The target is a RES domain-containing protein from the Bacteroidota/Chlorobiota group.

Target sequence: MKRARRNTGASLVFGLLIERMTVYRLTKAAYADTAFRGSRGRGRWHEQGIPMVYAADQPATALLETLVHTGRADLVATDYVLFRIKLDEDAHVLTVPDESLPSNWQAWPWPASTQQIGTFWHEQHRSVALSVPSAVVPMQRNMLLNIQHPQFTALTIDGPTPSPVDTRLATDSPSL

Starting minibinder sequence: GKVTIDLSGFSEDLDQFIDDSIIQSSMPAVRDGDRLTLPEQYAEEYYEQVRFFSPAEAAEVRRRMRYQ

A model of the two together, with the target as the first chain:
Amino acid sequence: MKRARRNTGASLVFGLLIERMTVYRLTKAAYADTAFRGSRGRGRWHEQGIPMVYAADQPATALLETLVHTGRADLVATDYVLFRIKLDEDAHVLTVPDESLPSNWQAWPWPASTQQIGTFWHEQHRSVALSVPSAVVPMQRNMLLNIQHPQFTALTIDGPTPSPVDTRLATDSPSL
Amino acid sequence: GKVTIDLSGFSEDLDQFIDDSIIQSSMPAVRDGDRLTLPEQYAEEYYEQVRFFSPAEAAEVRRRMRYQ
Repeated sequence: MKRARRNTGASLVFGLLIERMTVYRLTKAAYADTAFRGSRGRGRWHEQGIPMVYAADQPATALLETLVHTGRADLVATDYVLFRIKLDEDAHVLTVPDESLPSNWQAWPWPASTQQIGTFWHEQHRSVALSVPSAVVPMQRNMLLNIQHPQFTALTIDGPTPSPVDTRLATDSPSL
Repeated sequence: GKVTIDLSGFSEDLDQFIDDSIIQSSMPAVRDGDRLTLPEQYAEEYYEQVRFFSPAEAAEVRRRMRYQ
């Protein structure tokens, strides 16, 4: 069991996941060729400038992450594709355990506490993948992928596979 | 209130960046085709991210912001 090593502003608690797993990335078909380019924008788990790729522990989690931000016309008009990313036992995967989460981890604006966790993890090349909770589906996990980690190019990535979305999932006026 | 931004006519790189920032970061924004809607208190944060990624297009993005 991994535990926090220290708490000196950037100290973070990571656990080690020693198991095979598949994680999923849903993206628009138009962006399939650049799906793993990495967003350098600011997010909950990283500061601006970090090329982070987000995946989800299940296809349903990836879909829900998309749906909360997608209007009906976009959903109807857009083709989606799914990638499957295999993290075998040689891929070092870390997790942020629930007991190590900052109390404000779900906050808006995004708190410095969670941004520091992902930024430190990424900058230190601690692992190719980091499991974090989903703010959209808190009982499920998202997986941060460090595309600059040495192990990244060795991952098996299957896809793109067409992944049609049932239009009955669309909303006309999503609440913000 | 809310801010609505017409996203039509921008580069594909910026279009993908906006899409990635919305979904990957869980920003409280909704995209419906070329229409992006977000709470007005986050408009400056959104603008700053666009300016970081595509300084040449940022002024037009800001000009298209429609406050409600």

Every structure and effect described here comes from computer prediction, not from measurement.

What happens on changing S to T at position 26, a binder loop residue that only grazes the target's H69, W108, W110 and V136?

The change is predicted to impair binding, so the parent, meaning the best design so far, stays as it is. T26 lightly brushes the target's R44, E65, H69 and W110, while binder D20 loses its salt bridge to target R25. The branched side chain may shift the loop and the helix before it.

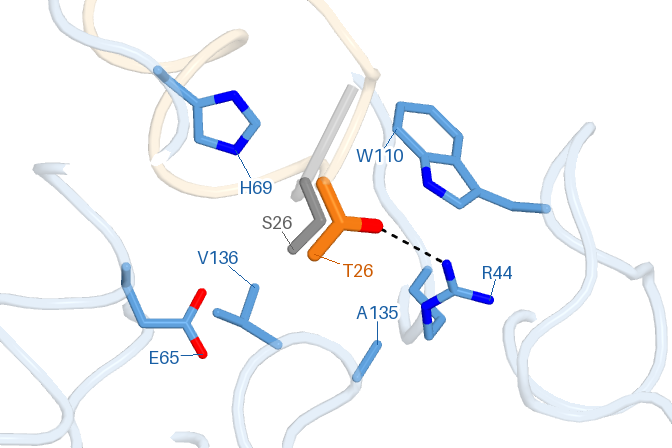
S to T at position 26, with the old side chain gray, the new one orange and target residues, including R44, E65, H69 and W110, blue. Each close-up shows one of several predicted models, with close polar atoms joined by dashes; only those that persist from model to model count as bonds in the text.

Binder I23 rests against target T66, and binder Y42 against target W108. How does the design fare with I to V at position 23 and Y to R at position 42?

It is expected to be a weaker binder, and both changes are dropped. V23 meets target E65 and T66, and the new arginine still lies against W108. Less hydrophobic bulk or the missing aromatic ring could be responsible, but this step cannot separate them.

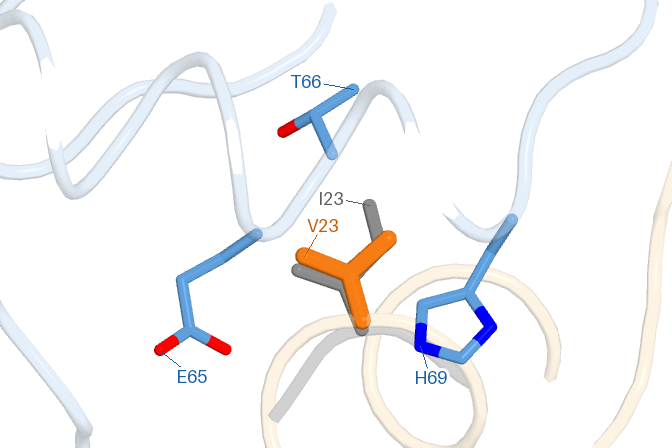
I to V at position 23, beside target E65, T66 and H69.

What about S to E at position 26, which puts a charge where serine makes only glancing contact?

This is predicted to be tolerated, without gain, so S26 stays. E26 forms a salt bridge with target R44 and leans on V136, but also sits near the target's negative E65. Attraction and repulsion may roughly cancel.

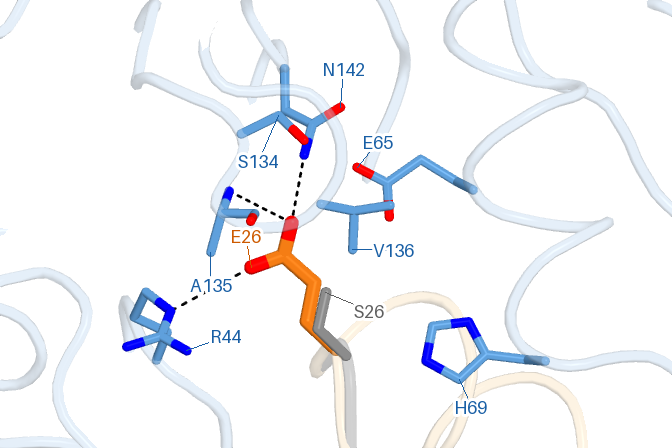
S to E at position 26, among target residues including R44, E65 and V136.

In the binder's first helix, Q16 lies against target Y31 and hydrogen bonds to T34, while binder P39, in a strand, has no steady partner. What follows from Q to F at position 16 with P to W at position 39?

The pair is predicted to be damaging and is discarded. F16 touches target Y31, T34 and R37, and W39 reaches target L176. Phenylalanine cannot make glutamine's side-chain hydrogen bonds, a plausible cost, although the tryptophan may also contribute.

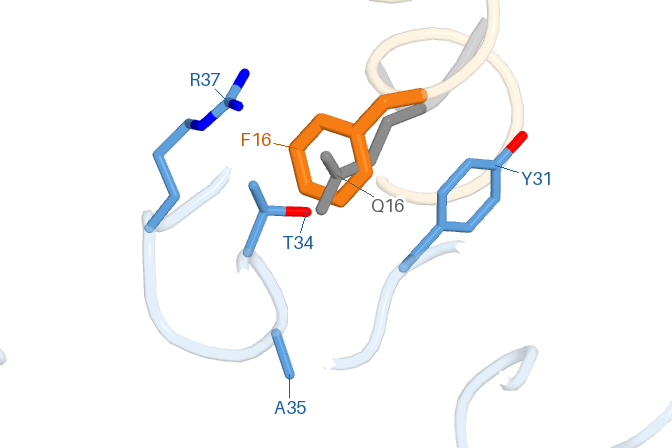
Q to F at position 16, with target Y31, T34, A35 and R37.

The binder's strand residue D32 fits against target G71 and A73 and hydrogen bonds to the backbone of A73 and D74. Does D to E at position 32 matter?

Predicted binding is about the same, and the parent keeps D32. The longer E32 gives up those hydrogen bonds and only skims target G71 and D74, which suggests that they are dispensable.

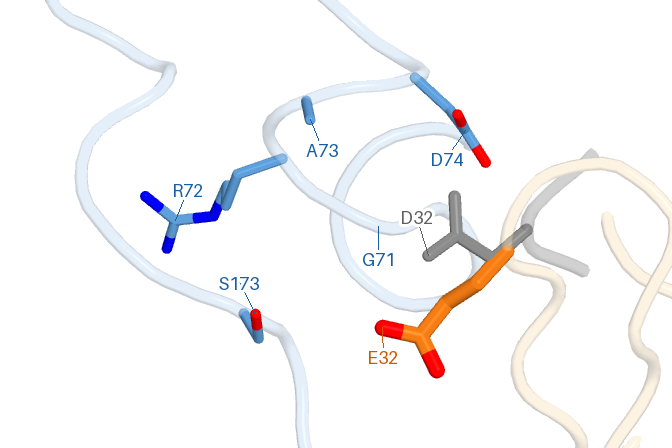
D to E at position 32, near target G71, R72, A73 and D74.

D20, in the binder's first helix, forms a salt bridge with target R25. What does D to E at position 20 do?

It is predicted to improve binding, and this design becomes the parent. E20 keeps the bridge to R25, adds one to target R37 and hydrogen bonds to target S39. Binder Q24 also gains a backbone hydrogen bond with target R44. The extra methylene probably gives the acid better reach within this positively charged patch.

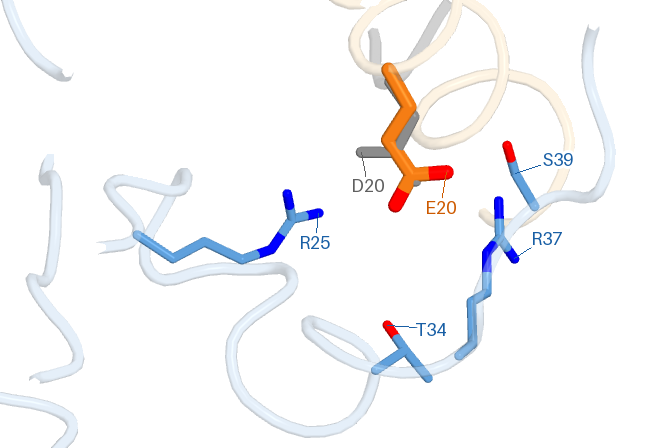
D to E at position 20, with target R25, T34, R37 and S39.

In this parent, binder I23 is in only light contact with target E65, T66 and H69. How does I to L at position 23 turn out?

A weaker binder is expected, so I23 remains. L23 settles against target H69 and bonds to it through its own backbone, but binder D13 loses its links to target R37, and binder D15 its hydrogen bond to target Y31. Isoleucine's shape may help seat the helix, which would also fit the earlier step containing valine.

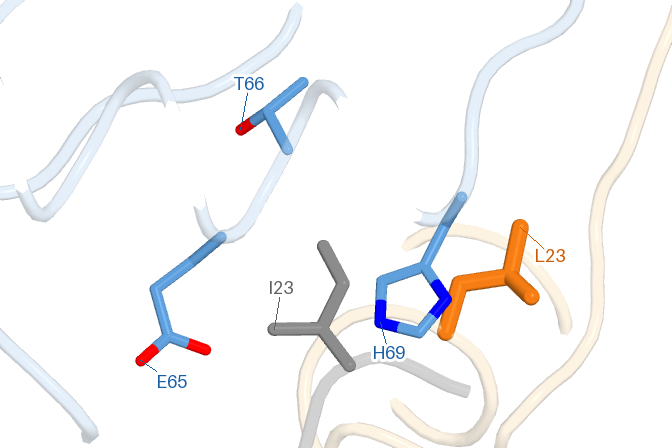
I to L at position 23, beside target E65, T66 and H69.

D15, in the binder's first helix, touches target Y31 and hydrogen bonds to it. What is the effect of D to Q at position 15?

The change is predicted to be advantageous and is carried forward. Q15 bonds to Y31 through its backbone, as does binder Q16, and binder D19 now both touches that tyrosine and hydrogen bonds to it. Glutamine suits a helix better than aspartate and removes a charge from an acidic stretch, which may help the helix settle around Y31.

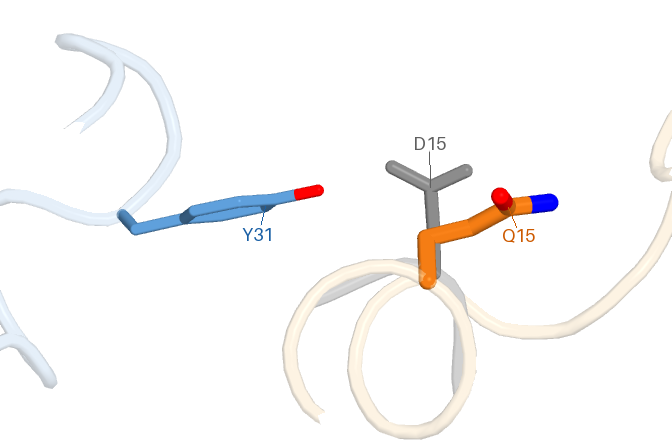
D to Q at position 15, next to target Y31.

F52, in the binder's second helix, lies against target R40, Q48 and G49. What comes of F to R at position 52?

Binding is predicted to be impaired, and F52 is retained. R52 loses the ring's contacts and brings a positive charge close to target R42. Both repulsion and poorer packing are likely costs.

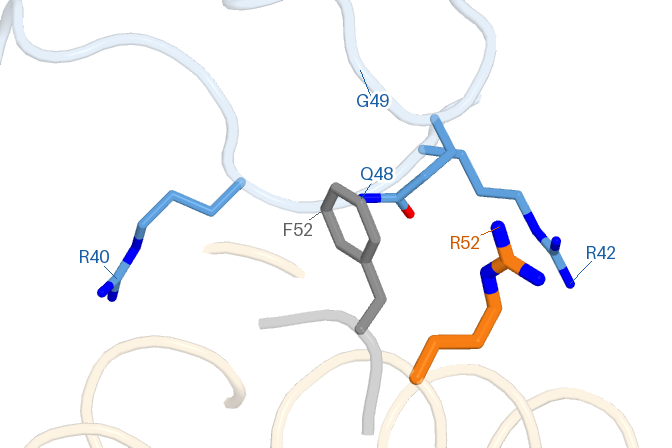
F to R at position 52, with target R40, R42, Q48 and G49.

On the same helix, binder E45 pairs with the charge of target R42 and rests on W110. What if the change is E to T at position 45?

It is predicted to be tolerated, but brings no advantage and is not kept. T45 still touches target W110, while the salt bridge disappears. That bridge seems to contribute little, or else a new contact between binder D19 and target K28 offsets its loss.

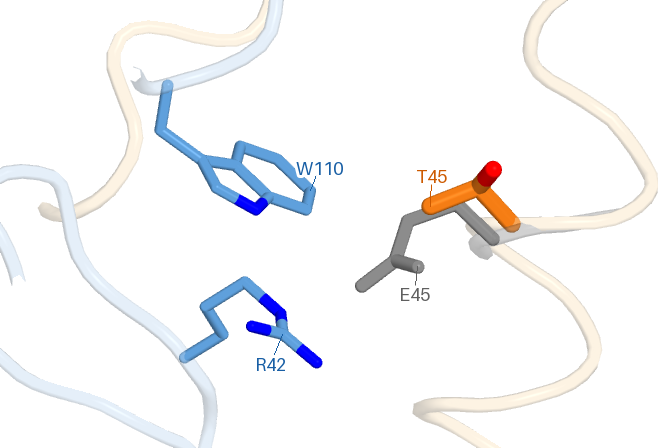
E to T at position 45, with target R42 and W110.

Binder F53 makes only faint contact with target R37. How does F to R at position 53 compare with the parent?

The two are expected to bind about equally well, so F53 stays. R53 hydrogen bonds to the backbone of target S39 but approaches the like charge of R37, while binder E20 regains a salt bridge to R37 that had lapsed. These effects may balance.

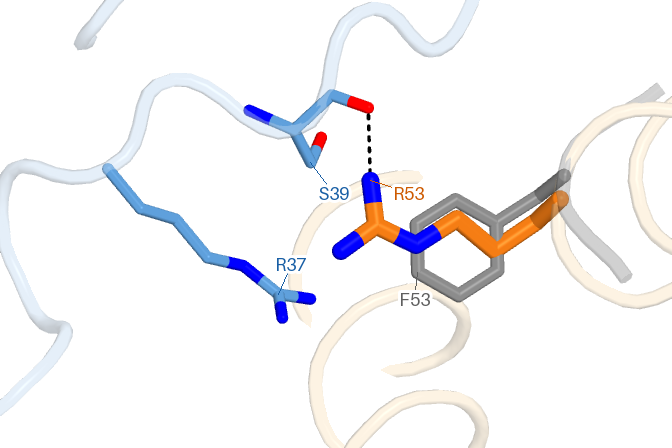
F to R at position 53, near target R37 and S39.

Binder D19 forms a salt bridge with target K28 and both touches and hydrogen bonds to target Y31. What results from D to E at position 19?

The change is predicted to be damaging and is left behind. E19 keeps the bridge to K28 but lets go of Y31, and the backbone bonds from binder Q15 and Q16 to that tyrosine vanish too. The shorter aspartate appears better sized to serve both partners.

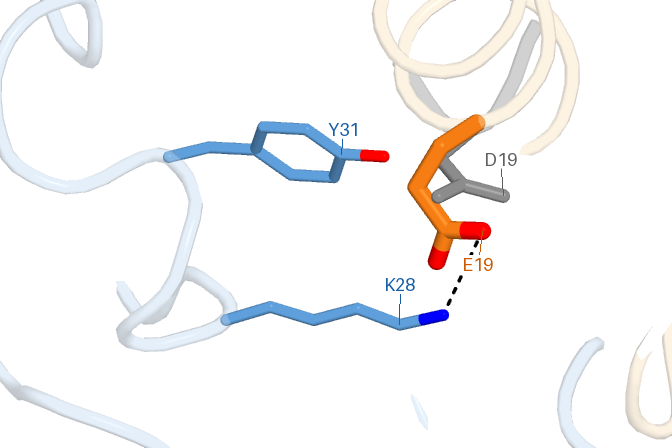
D to E at position 19, with target K28 and Y31.

At the end of the binder's first helix, S25 sits against target W110. Does S to T at position 25 make a difference?

Predicted binding is essentially unchanged, and the parent keeps serine. T25 holds the contact with W110 and also reaches target G43. There seems to be room for the added methyl group but little reward for it.

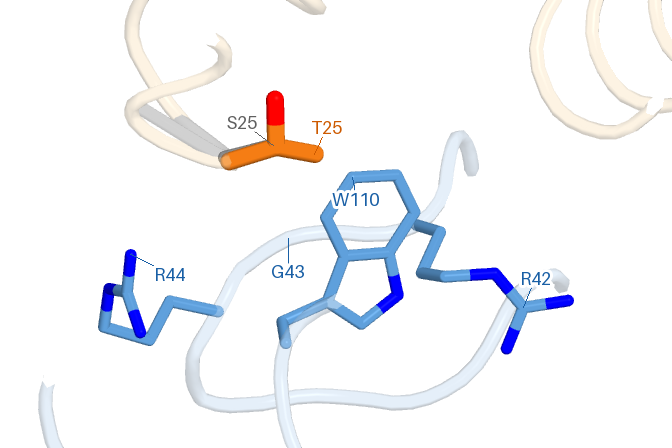
S to T at position 25, with target R42, G43, R44 and W110.

Binder D19 engages target K28 and Y31, while binder R31 pairs its backbone with target H69 and G71 and lies near the like charge of K28. What do D to V at position 19 and R to N at position 31 do together?

They are predicted to impair binding, and neither is kept. N31 preserves the backbone pairing without the charge conflict. V19 touches target K28 and Y31 but makes no salt bridge or hydrogen bond, and binder Q15 and Q16 again lose their backbone bonds to Y31. The resemblance to the glutamate step points to position 19, though valine is not tested alone.

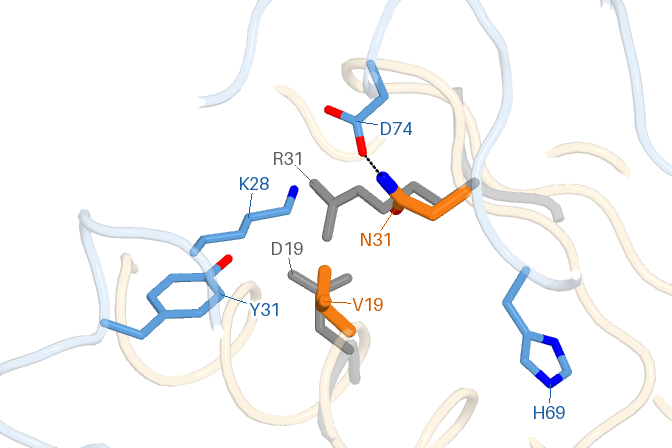
R to N at position 31 and D to V at position 19, with target K28, Y31, H69 and D74.

Q24, in the binder's first helix, leans on target Y54 and shares a backbone hydrogen bond with target R44. What happens with Q to L at position 24?

The design is expected to be a weaker binder, so Q24 stays. L24 keeps both interactions, so its own contacts do not explain the result. Farther away, binder D13 and Q16 lose contacts with target R37, and binder G33 its bond to target D74, perhaps reflecting a shift in seating.

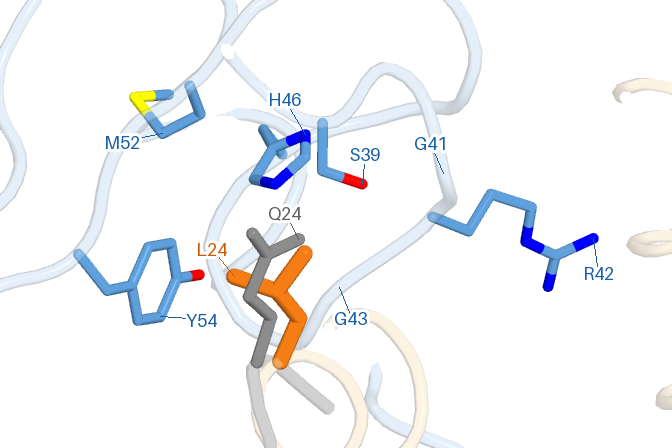
Q to L at position 24, among target residues including G41, R42, G43 and Y54.

In the binder's first helix, E12 rests on target Y31, and S21 just brushes target S39, G41 and R42. How do E to V at position 12 and S to Y at position 21 fare?

Together they are predicted to improve binding, and both enter the parent. V12 keeps the contact with Y31, and Y21 lies against target R42. Binder Q24 gains hydrogen bonds to the backbone of target G41 and R42, although some contacts elsewhere are lost. An aromatic ring against arginine is a plausible benefit, but neither change can be credited alone.

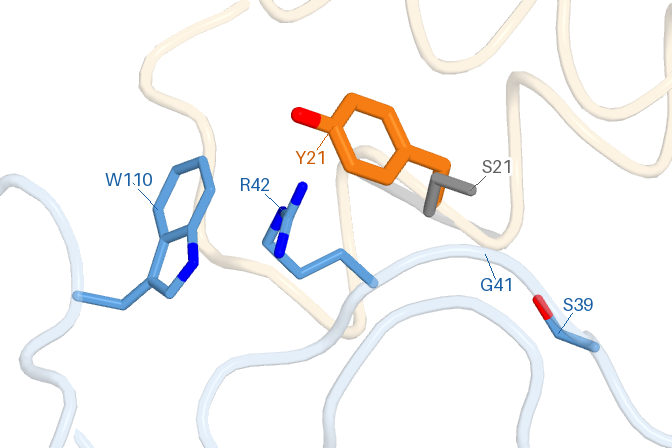
S to Y at position 21, with target S39, G41, R42 and W110.

The binder's loop residue P28 sits against target W108. What does P to S at position 28 bring?

It is predicted to be tolerated, with no gain, and P28 remains. S28 hardly reaches W108, and binder S26 loses its backbone bond to that tryptophan. These particular contacts appear not to be essential.

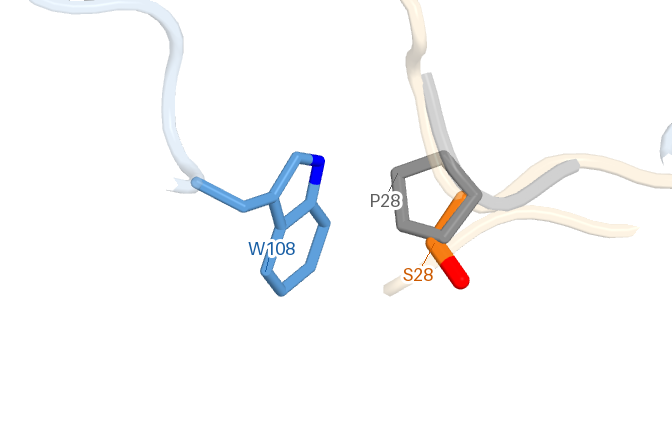
P to S at position 28, beside target W108.

The best design overall carries D to E at position 20, D to Q at position 15, E to V at position 12 and S to Y at position 21. It is expected to be a far stronger binder than the starting design, and its interface is modelled with confidence.

Final sequence: GKVTIDLSGFSVDLQQFIDEYIIQSSMPAVRDGDRLTLPEQYAEEYYEQVRFFSPAEAAEVRRRMRYQ

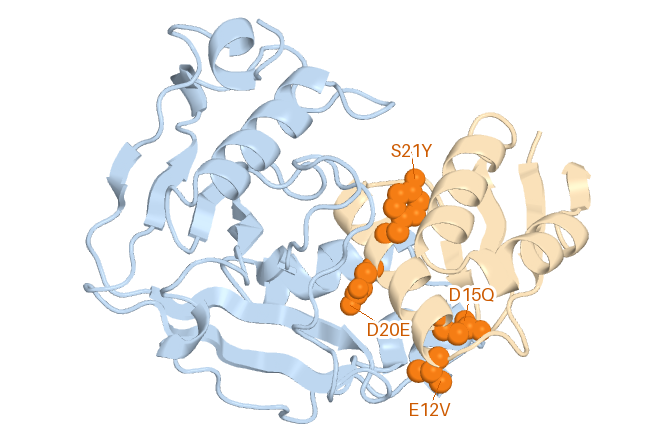
The whole final complex, with the target pale blue, the binder pale orange and the side chains that differ from the start as orange spheres.

Against this target, the predictions favor a first helix with acids of well-matched length: glutamate at position 20 for target R25, and aspartate at position 19 for target K28 and Y31. Around Y31 they favor neutral glutamine at position 15, alongside a Q16 that hydrogen bonds to target T34. Isoleucine suits position 23, by target T66 and H69, and glutamine suits position 24, where it can bond to the backbone of the target's G41 and R42. Valine at position 12 and tyrosine at position 21 are favored as a pair.

Beyond that helix, the modelled interface uses the binder's backbone at positions 27, 29 and 31 to hold target H69 and G71, and an aromatic ring at position 52 against target R40 and Q48. Binder positions 25, 28, 32, 45 and 53 look more forgiving. The predictions argue against threonine at position 26, leucine at position 23 or 24, a longer acid at position 19, and a positive charge at position 52, beside the target's arginine-rich loop.